Interviewer: What is the target, and where does the binder sit?

Designer: It is QX99_01092, a UPF0342 protein from Weissella. The binder, a nanobody, is modelled against a mostly helical surface and a neighbouring loop. All structures and outcomes here are computed predictions, so experiments might show something different.

Interviewer: The target sequence is: MINIYDNVNAVATDLRETAQYKTLRDAVEALNGNAEAKAVFQRFQQAQMEINQSMQAGQEPAPEQVGAWQEIAGEMDKHDALKTMMEAEQAVNQLLMEINNIITKPIAELYGQD

The starting nanobody is: QVQLQESGGGLVQAGGSLRLSCAASGGLAFLNVLAWFRQAPGKAREFAAGIRNLGGGTDYEDSVKGRFTISRDNAKNTMYLQMNSLKPEDTAVYYCAATGKLLPLLWFLPSSYDYWGKGTQVTVSS

Modelled complex:
């Protein structure tokens, strides 16, 4: 009898040993140890969340929200720790897409999608 | 109000090229992640390409890598998908999608996106 969940848990364990995961872990730790970059990141997240809430409600963001967002977005580009973290996160997302494609391929083959 | 509208679809011979455009009303600059998804007849909507605003990073589904190029022009509020070396397997309705989230987890999934266009048909004849 095949136990798919044991193998899935083993994949999750192995994920922690990948270069992509380790790079993201190190980048997050570096960001958490950089108070200036972390503060900029937190302010950008807040400014973006306010813009997102307005847009999802069908409203234009207020001019002061736009101005605040633009200033903080400019500050994000000045911190290597933030650039590194975003690149590392993208690499993990690529890895997860590849894993998803491998796992779902047998189903795709049933419908002739090769 | 964010509205996305695709254009540039059509019928093309295998080996040909098309460029899709996605116009965003309400400003593209606040949409931190943009993507193209495609849906072939009888199949689920699947990720084709994505692009980040900050950092400019791109990702592609393996079957289109090297043939498709995603780009964005925030000044024109437009995202593009350049599709070269088209194959009959690329036949699908193509959707542009966007989210304001800075770091959406699993941005290859449709559920990561808040805004969607209505789609444009691409048909590649053999």
């Amino acid at each position: 009898m095949i136990n798919i969940y044991d193998n899935v848990n083993a994949v999750a364990t192995d994920l922690r040993e990948t270069a992509q995961y380790k790079t993201l872990r190190d980048a997050v730790e570096a960001l958490n140890g950089n108070a200036e970059a972390k503060a900029v990141f937190q302010r950008f997240q807040q400014a973006q969340m306010e813009i997102n809430q307005s847009m999802q409600a069908g409203q234009e963001p207020a001019p002061e929200q736009v101005g605040a967002w633009q200033e903080i977005a400019g500050e994000m580009d000045k911190h290597d720790a933030l650039k590194t973290m975003m690149e590392a996160e993208q690499a993990v997302n690529q890895l997860l897409m590849e894993i998803n494609n491998i796992i779902t391929k047998p189903i795709a083959e049933l419908y002739g999608q090769d | 109000q964010v509205q996305l509208q695709e254009s540039g679809g059509g019928l093309v011979q295998a080996g040909g090229s098309l460029r899709l455009s996605c116009a965003a009303s309400g400003g593209l600059a606040f949409l931190n992640v943009l993507a193209w998804f495609r849906q072939a007849p009888g199949k689920a909507r699947e990720f084709a390409a994505g692009i980040r605003n900050l950092g400019g990073g791109t990702d592609y589904e393996d079957s289109v890598k090297g043939r498709f190029t995603i780009s964005r022009d925030n000044a024109k509020n437009t995202m593009y998908l350049q599709m070269n070396s088209l194959k009959p397997e690329d036949t699908a309705v193509y959707y542009c999608a966007a989210t304001g989230k800075l770091l959406p987890l699993l941005w290859f999934l449709p559920s990561s996106y808040d805004y969607w266009g209505k789609g444009t048909q691409v048909t590649v004849s053999s």

Numbering is sequential along each chain, and each mutant is compared with the parent sequence, the best design so far. In binder CDR3, L103 packs against target F41, M85 and E89. By your best estimate, does L103R strengthen, weaken or preserve binding?

Designer: Strengthens, by this estimate, and the mutant becomes the parent sequence. Arginine keeps the F41 and M85 contacts and forms a salt bridge with E89. Its long stem and charged tip probably suit this partly oily, partly acidic patch.

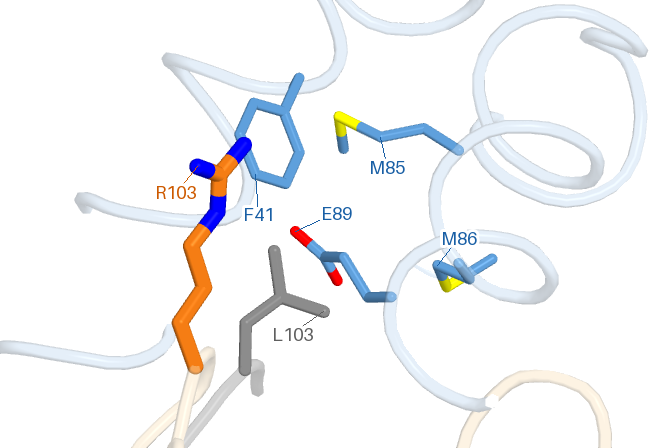
L103R beside target F41, M85, M86 and E89, with the old side chain gray, the new one orange and target residues blue. In every panel, a dashed line is a polar contact in that particular model; the text follows the consensus of the predictions, so the two can differ.

Interviewer: Besides that arginine, the binder has L31 in CDR1, resting on target M55. Does L31T+R103M do anything to binding?

Designer: Yes, it is predicted to weaken it greatly. T31 has no steady contact, while M103 touches target M85 and E89 but cannot form a salt bridge. Either loss could be responsible.

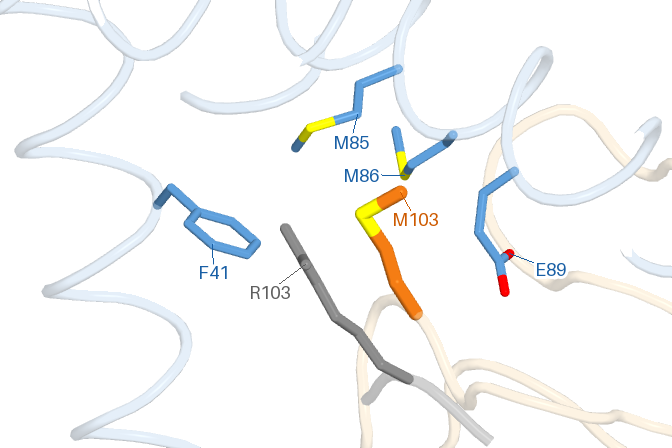
R103M with target F41, M85, M86 and E89.

Interviewer: Binder R52, in CDR2, forms a salt bridge with target E89 and a hydrogen bond to the M86 backbone. Is it true that R52Y would leave binding unaffected?

Designer: No, predicted binding drops. Tyrosine lies against target Q90 and loses both interactions, suggesting that positive charge is useful here.

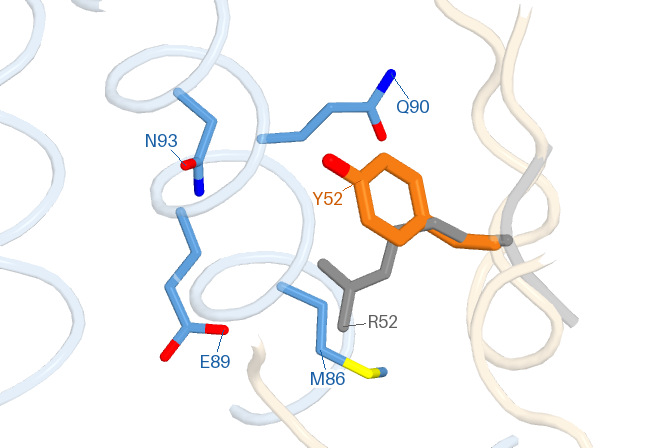
R52Y with target M86, E89, Q90 and N93.

Interviewer: At the same position, what is your estimate for R52E?

Designer: Much weaker, by this estimate. The binder has no reliable pose, so I can't describe new contacts. Repulsion from target E89 is a plausible cause.

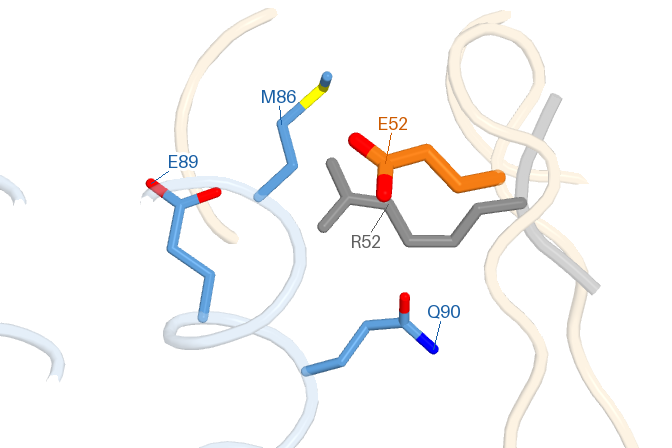
R52E with target M86, E89 and Q90.

Interviewer: Back at the leucine on target M55, does L31I do anything?

Designer: Yes, it sharply weakens predicted binding. Isoleucine makes no lasting contact, and neighbouring binder F30 loses its backbone hydrogen bond to target Q48. Branching next to the backbone, as in threonine, may fit this loop poorly.

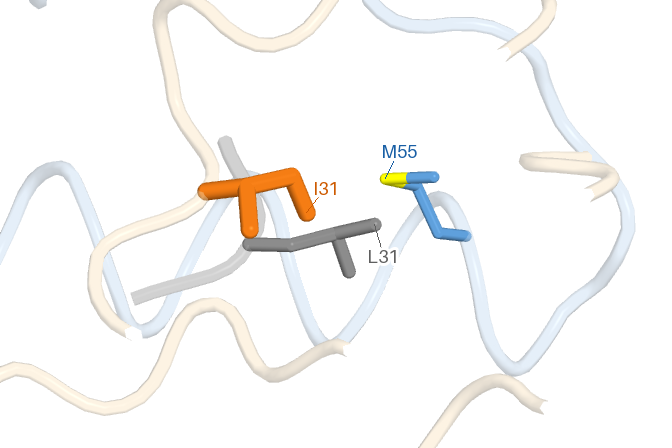
L31I with target M55.

Interviewer: Binder L102, in CDR3, touches target F44, Q45 and Q48. Would L102Y leave binding unaffected?

Designer: Yes, essentially unaffected in the prediction, so the parent sequence stays. Tyrosine instead meets target F41 and hydrogen bonds to E89, apparently an even trade.

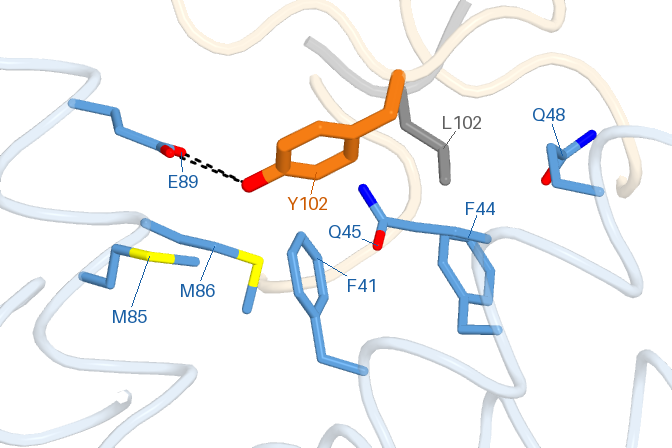
L102Y with target F41, F44, Q45, Q48, M85, M86 and E89.

Interviewer: Binder W107, also in CDR3, lies against target Q90 and N93. Does W107Q strengthen, weaken or preserve binding?

Designer: Preserves it, by this estimate, and it isn't adopted. Q107 makes a backbone hydrogen bond to target N93. These polar neighbours seem not to need a large ring.

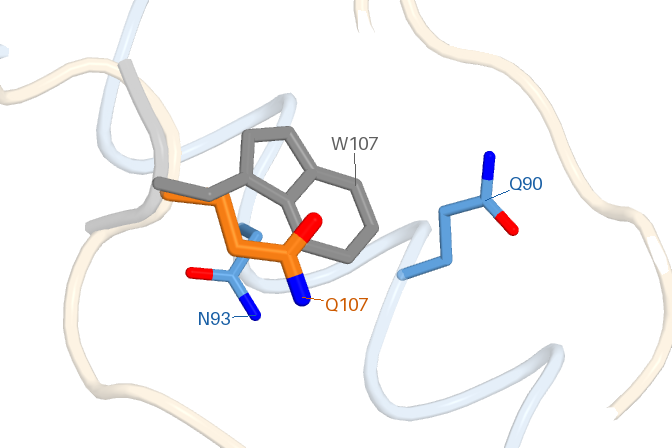
W107Q with target Q90 and N93.

Interviewer: Binder G100, in CDR3, has a backbone hydrogen bond to target N52. Does G100D do anything?

Designer: Yes, it is expected to weaken binding considerably. Aspartate presses against N52 and the hydrogen bond disappears. A side chain probably obstructs the backbone's close approach.

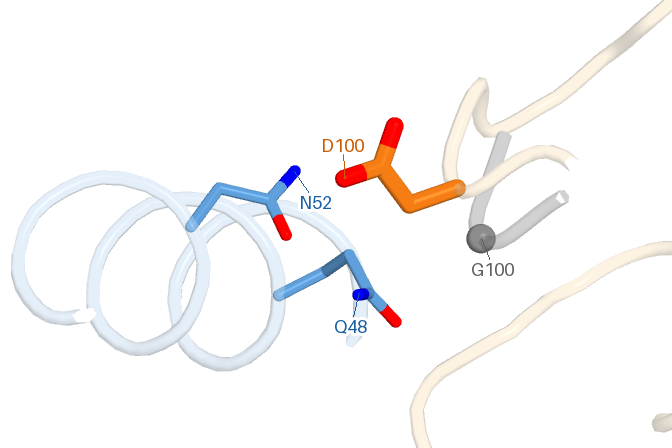
G100D with target Q48 and N52.

Interviewer: Return to the leucine beside target F44, Q45 and Q48. Would L102H leave binding unchanged?

Designer: No, predicted binding falls. Histidine reaches target F41 but lacks tyrosine's bond to E89, and the binder loses hydrogen bonds to target Q48, N52 and M86. It seems to surrender leucine's packing for too little in return.

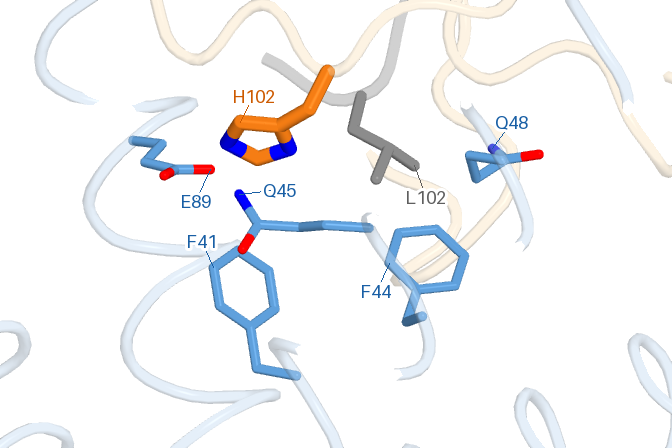
L102H with target F41, F44, Q45, Q48 and E89.

Interviewer: And your estimate for G100L, at the glycine bonded to target N52?

Designer: It weakens binding, by this estimate, though less severely than aspartate. Leucine also touches N52 at the cost of the hydrogen bond. That points to crowding, with aspartate's charge perhaps an added penalty.

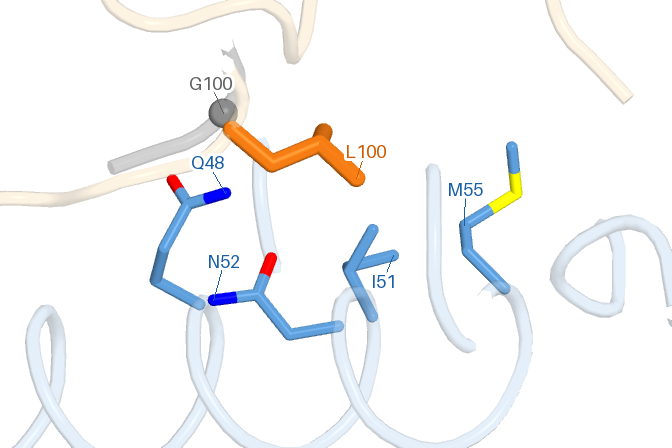
G100L with target Q48, I51, N52 and M55.

Interviewer: Does L31Y, at the leucine on target M55, change anything?

Designer: Yes, modelled binding is far weaker. Tyrosine still touches M55, but the binder's hydrogen bonds to target N52 and M86 vanish. Contact alone seems insufficient, and leucine's particular shape may matter.

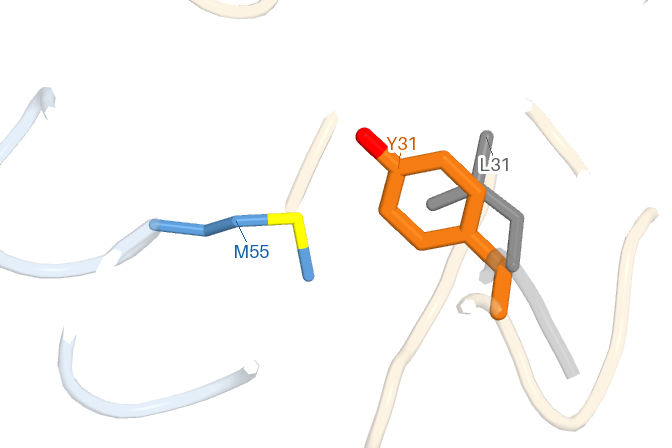
L31Y with target M55.

Interviewer: Binder W107 rests on target Q90 and N93, while Y115, in CDR3, only grazes target M55 and Q56. Would W107Y+Y115R leave binding unaffected?

Designer: No, predicted binding drops steeply. Y107 keeps only N93, and R115 remains peripheral. These small contact changes don't explain the loss, and neither edit can be singled out.

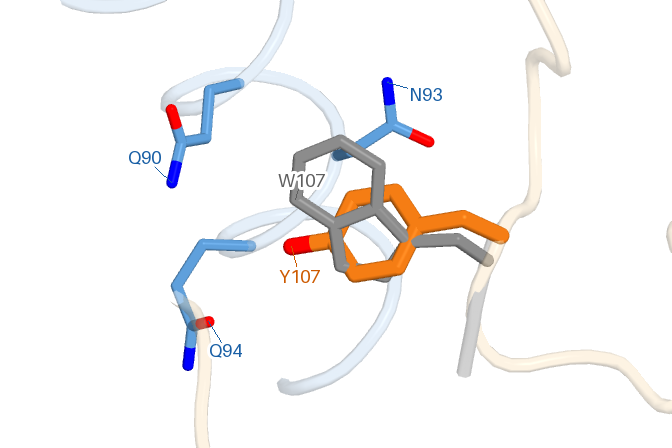
W107Y with target Q90, N93 and Q94.

Interviewer: Binder L54, in CDR2, packs against target F44 and M86. How do you estimate L54A?

Designer: It greatly weakens binding, by this estimate. Alanine retains M86 but loses F44, probably leaving a hydrophobic patch underfilled.

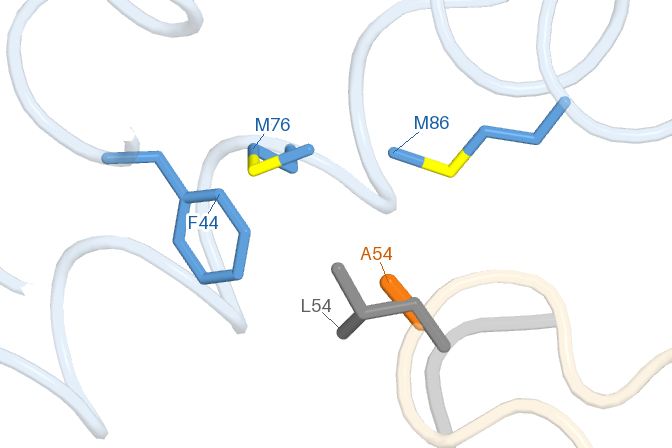
L54A with target F44, M76 and M86.

Interviewer: Binder A29, in CDR1, brushes target W69, and R103 pairs with target E89. Does A29G+R103D do anything?

Designer: Yes, it weakens predicted binding a great deal. G29 stays marginal, while D103 puts a negative charge beside E89. Repulsion is a likely contributor, although glycine could also loosen CDR1.

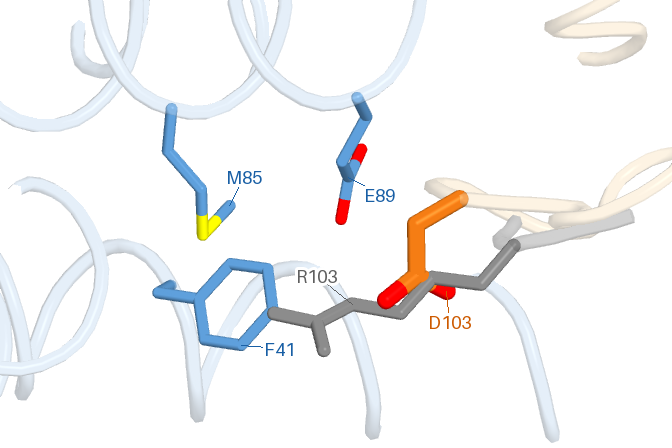
R103D with target F41, M85 and E89.

Interviewer: Next to W107, with its target Q90 and N93 contacts, binder F108 sits on target L96, M97 and N100. Would W107Q+F108K leave binding unaffected?

Designer: No, expected binding falls heavily, and no dependable pose emerges. Since W107Q alone is neutral, suspicion falls on F108K, which puts a charge against a largely hydrophobic patch.

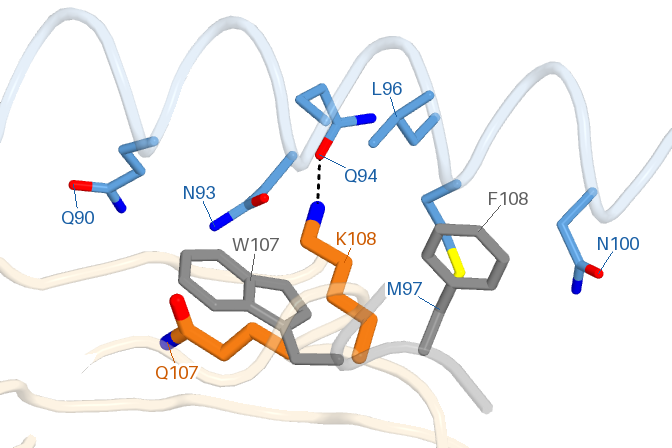
W107Q+F108K with target Q90, N93, Q94, L96, M97 and N100.

Interviewer: Binder G26, in CDR1, scarcely reaches target E60. Does G26F strengthen, weaken or preserve binding?

Designer: Strengthens, by this estimate, and it joins L103R in the parent sequence. The ring covers target M55, G58, Q59 and E60, and binder V2 gains a backbone-to-backbone hydrogen bond with M55. It probably takes up unused surface along the target's loop.

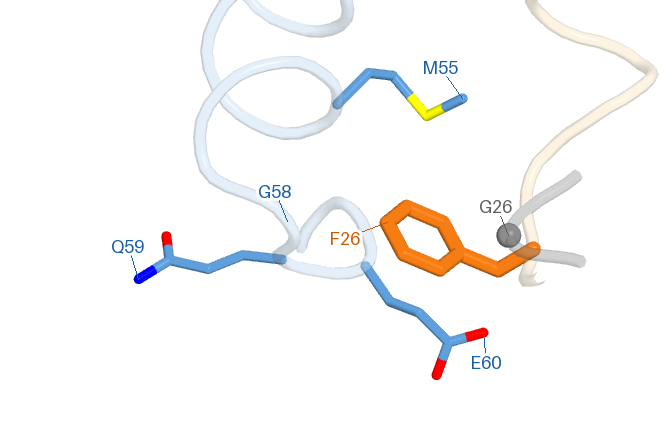
G26F with target M55, G58, Q59 and E60.

Interviewer: Binder F30 nestles among target I51, P61, V66 and W69, with a backbone hydrogen bond to Q48. Does F30G do anything?

Designer: Yes, it is predicted to weaken binding sharply. The hydrogen bond survives but the packing is gone, so filling that hydrophobic cluster appears to be what counts.

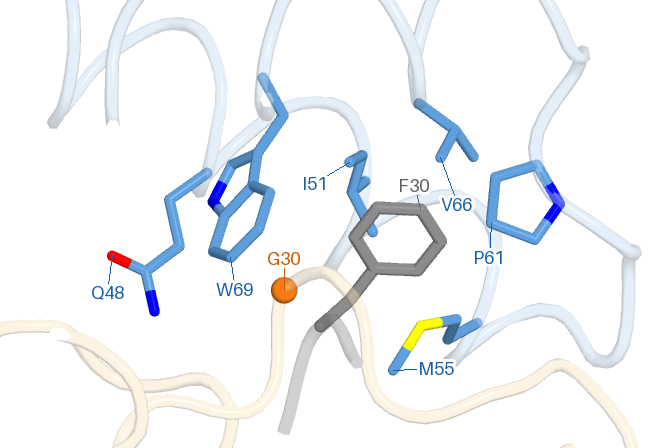
F30G with target Q48, I51, M55, P61, V66 and W69.

Interviewer: Binder L102 still touches target F44, Q45 and Q48, and W107 touches target Q90 and N93. Would L102Y+W107Q leave binding unaffected?

Designer: No, predicted binding rises, and both edits are kept. Y102 packs against target F41 and E89 and hydrogen bonds to E89, while Q107 touches N93 and makes a backbone hydrogen bond to it. Binder P104 gains contact with target E89, and binder L105 with target V92 and N93, although R103 loses its salt bridge. CDR3 seems to settle differently. Each edit was neutral alone, but that was without G26F, so the gain could depend on their pairing, on F26, or on both.

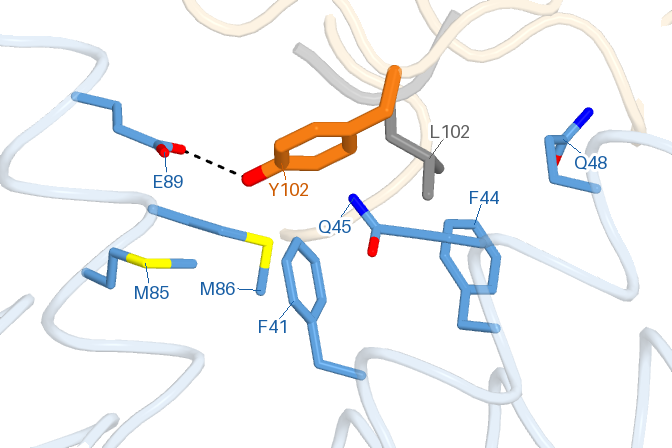
L102Y with target F41, F44, Q45, Q48, M85, M86 and E89.

Interviewer: Which design is best overall?

Designer: That one, G26F+L102Y+L103R+W107Q. It is predicted to bind far better than the start, with a confidently modelled interface. Its sequence is: QVQLQESGGGLVQAGGSLRLSCAASFGLAFLNVLAWFRQAPGKAREFAAGIRNLGGGTDYEDSVKGRFTISRDNAKNTMYLQMNSLKPEDTAVYYCAATGKYRPLLQFLPSSYDYWGKGTQVTVSS

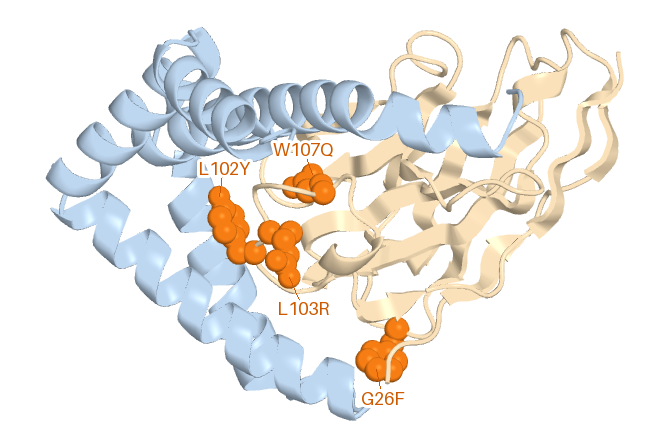
The whole final complex, target pale blue and binder pale orange, with side chains that differ from the start as orange spheres.

Interviewer: So what does this target want from a binder?

Designer: The predictions favor substantial hydrophobic side chains on its oily patches: binder F30 among target I51, P61, V66 and W69, L54 on target F44 and M86, and probably F108 on target L96 and M97. Around target M55, they favor leucine at binder position 31 and phenylalanine at 26. Glycine at binder position 100 lets the backbone reach target Q48 and N52.

Target E89 appears to want a positive or hydrogen-bonding partner. Arginines at binder positions 52 and 103 fill that role in earlier designs. Both remain in the final one, but neither keeps its salt bridge, and Y102 bonds to E89 instead, with glutamine at binder position 107 suiting target N93.

The predictions argue against acidic residues near target E89, side chains at binder position 100, reshaping L31, shrinking the hydrophobic anchors, or putting a charge in place of F108.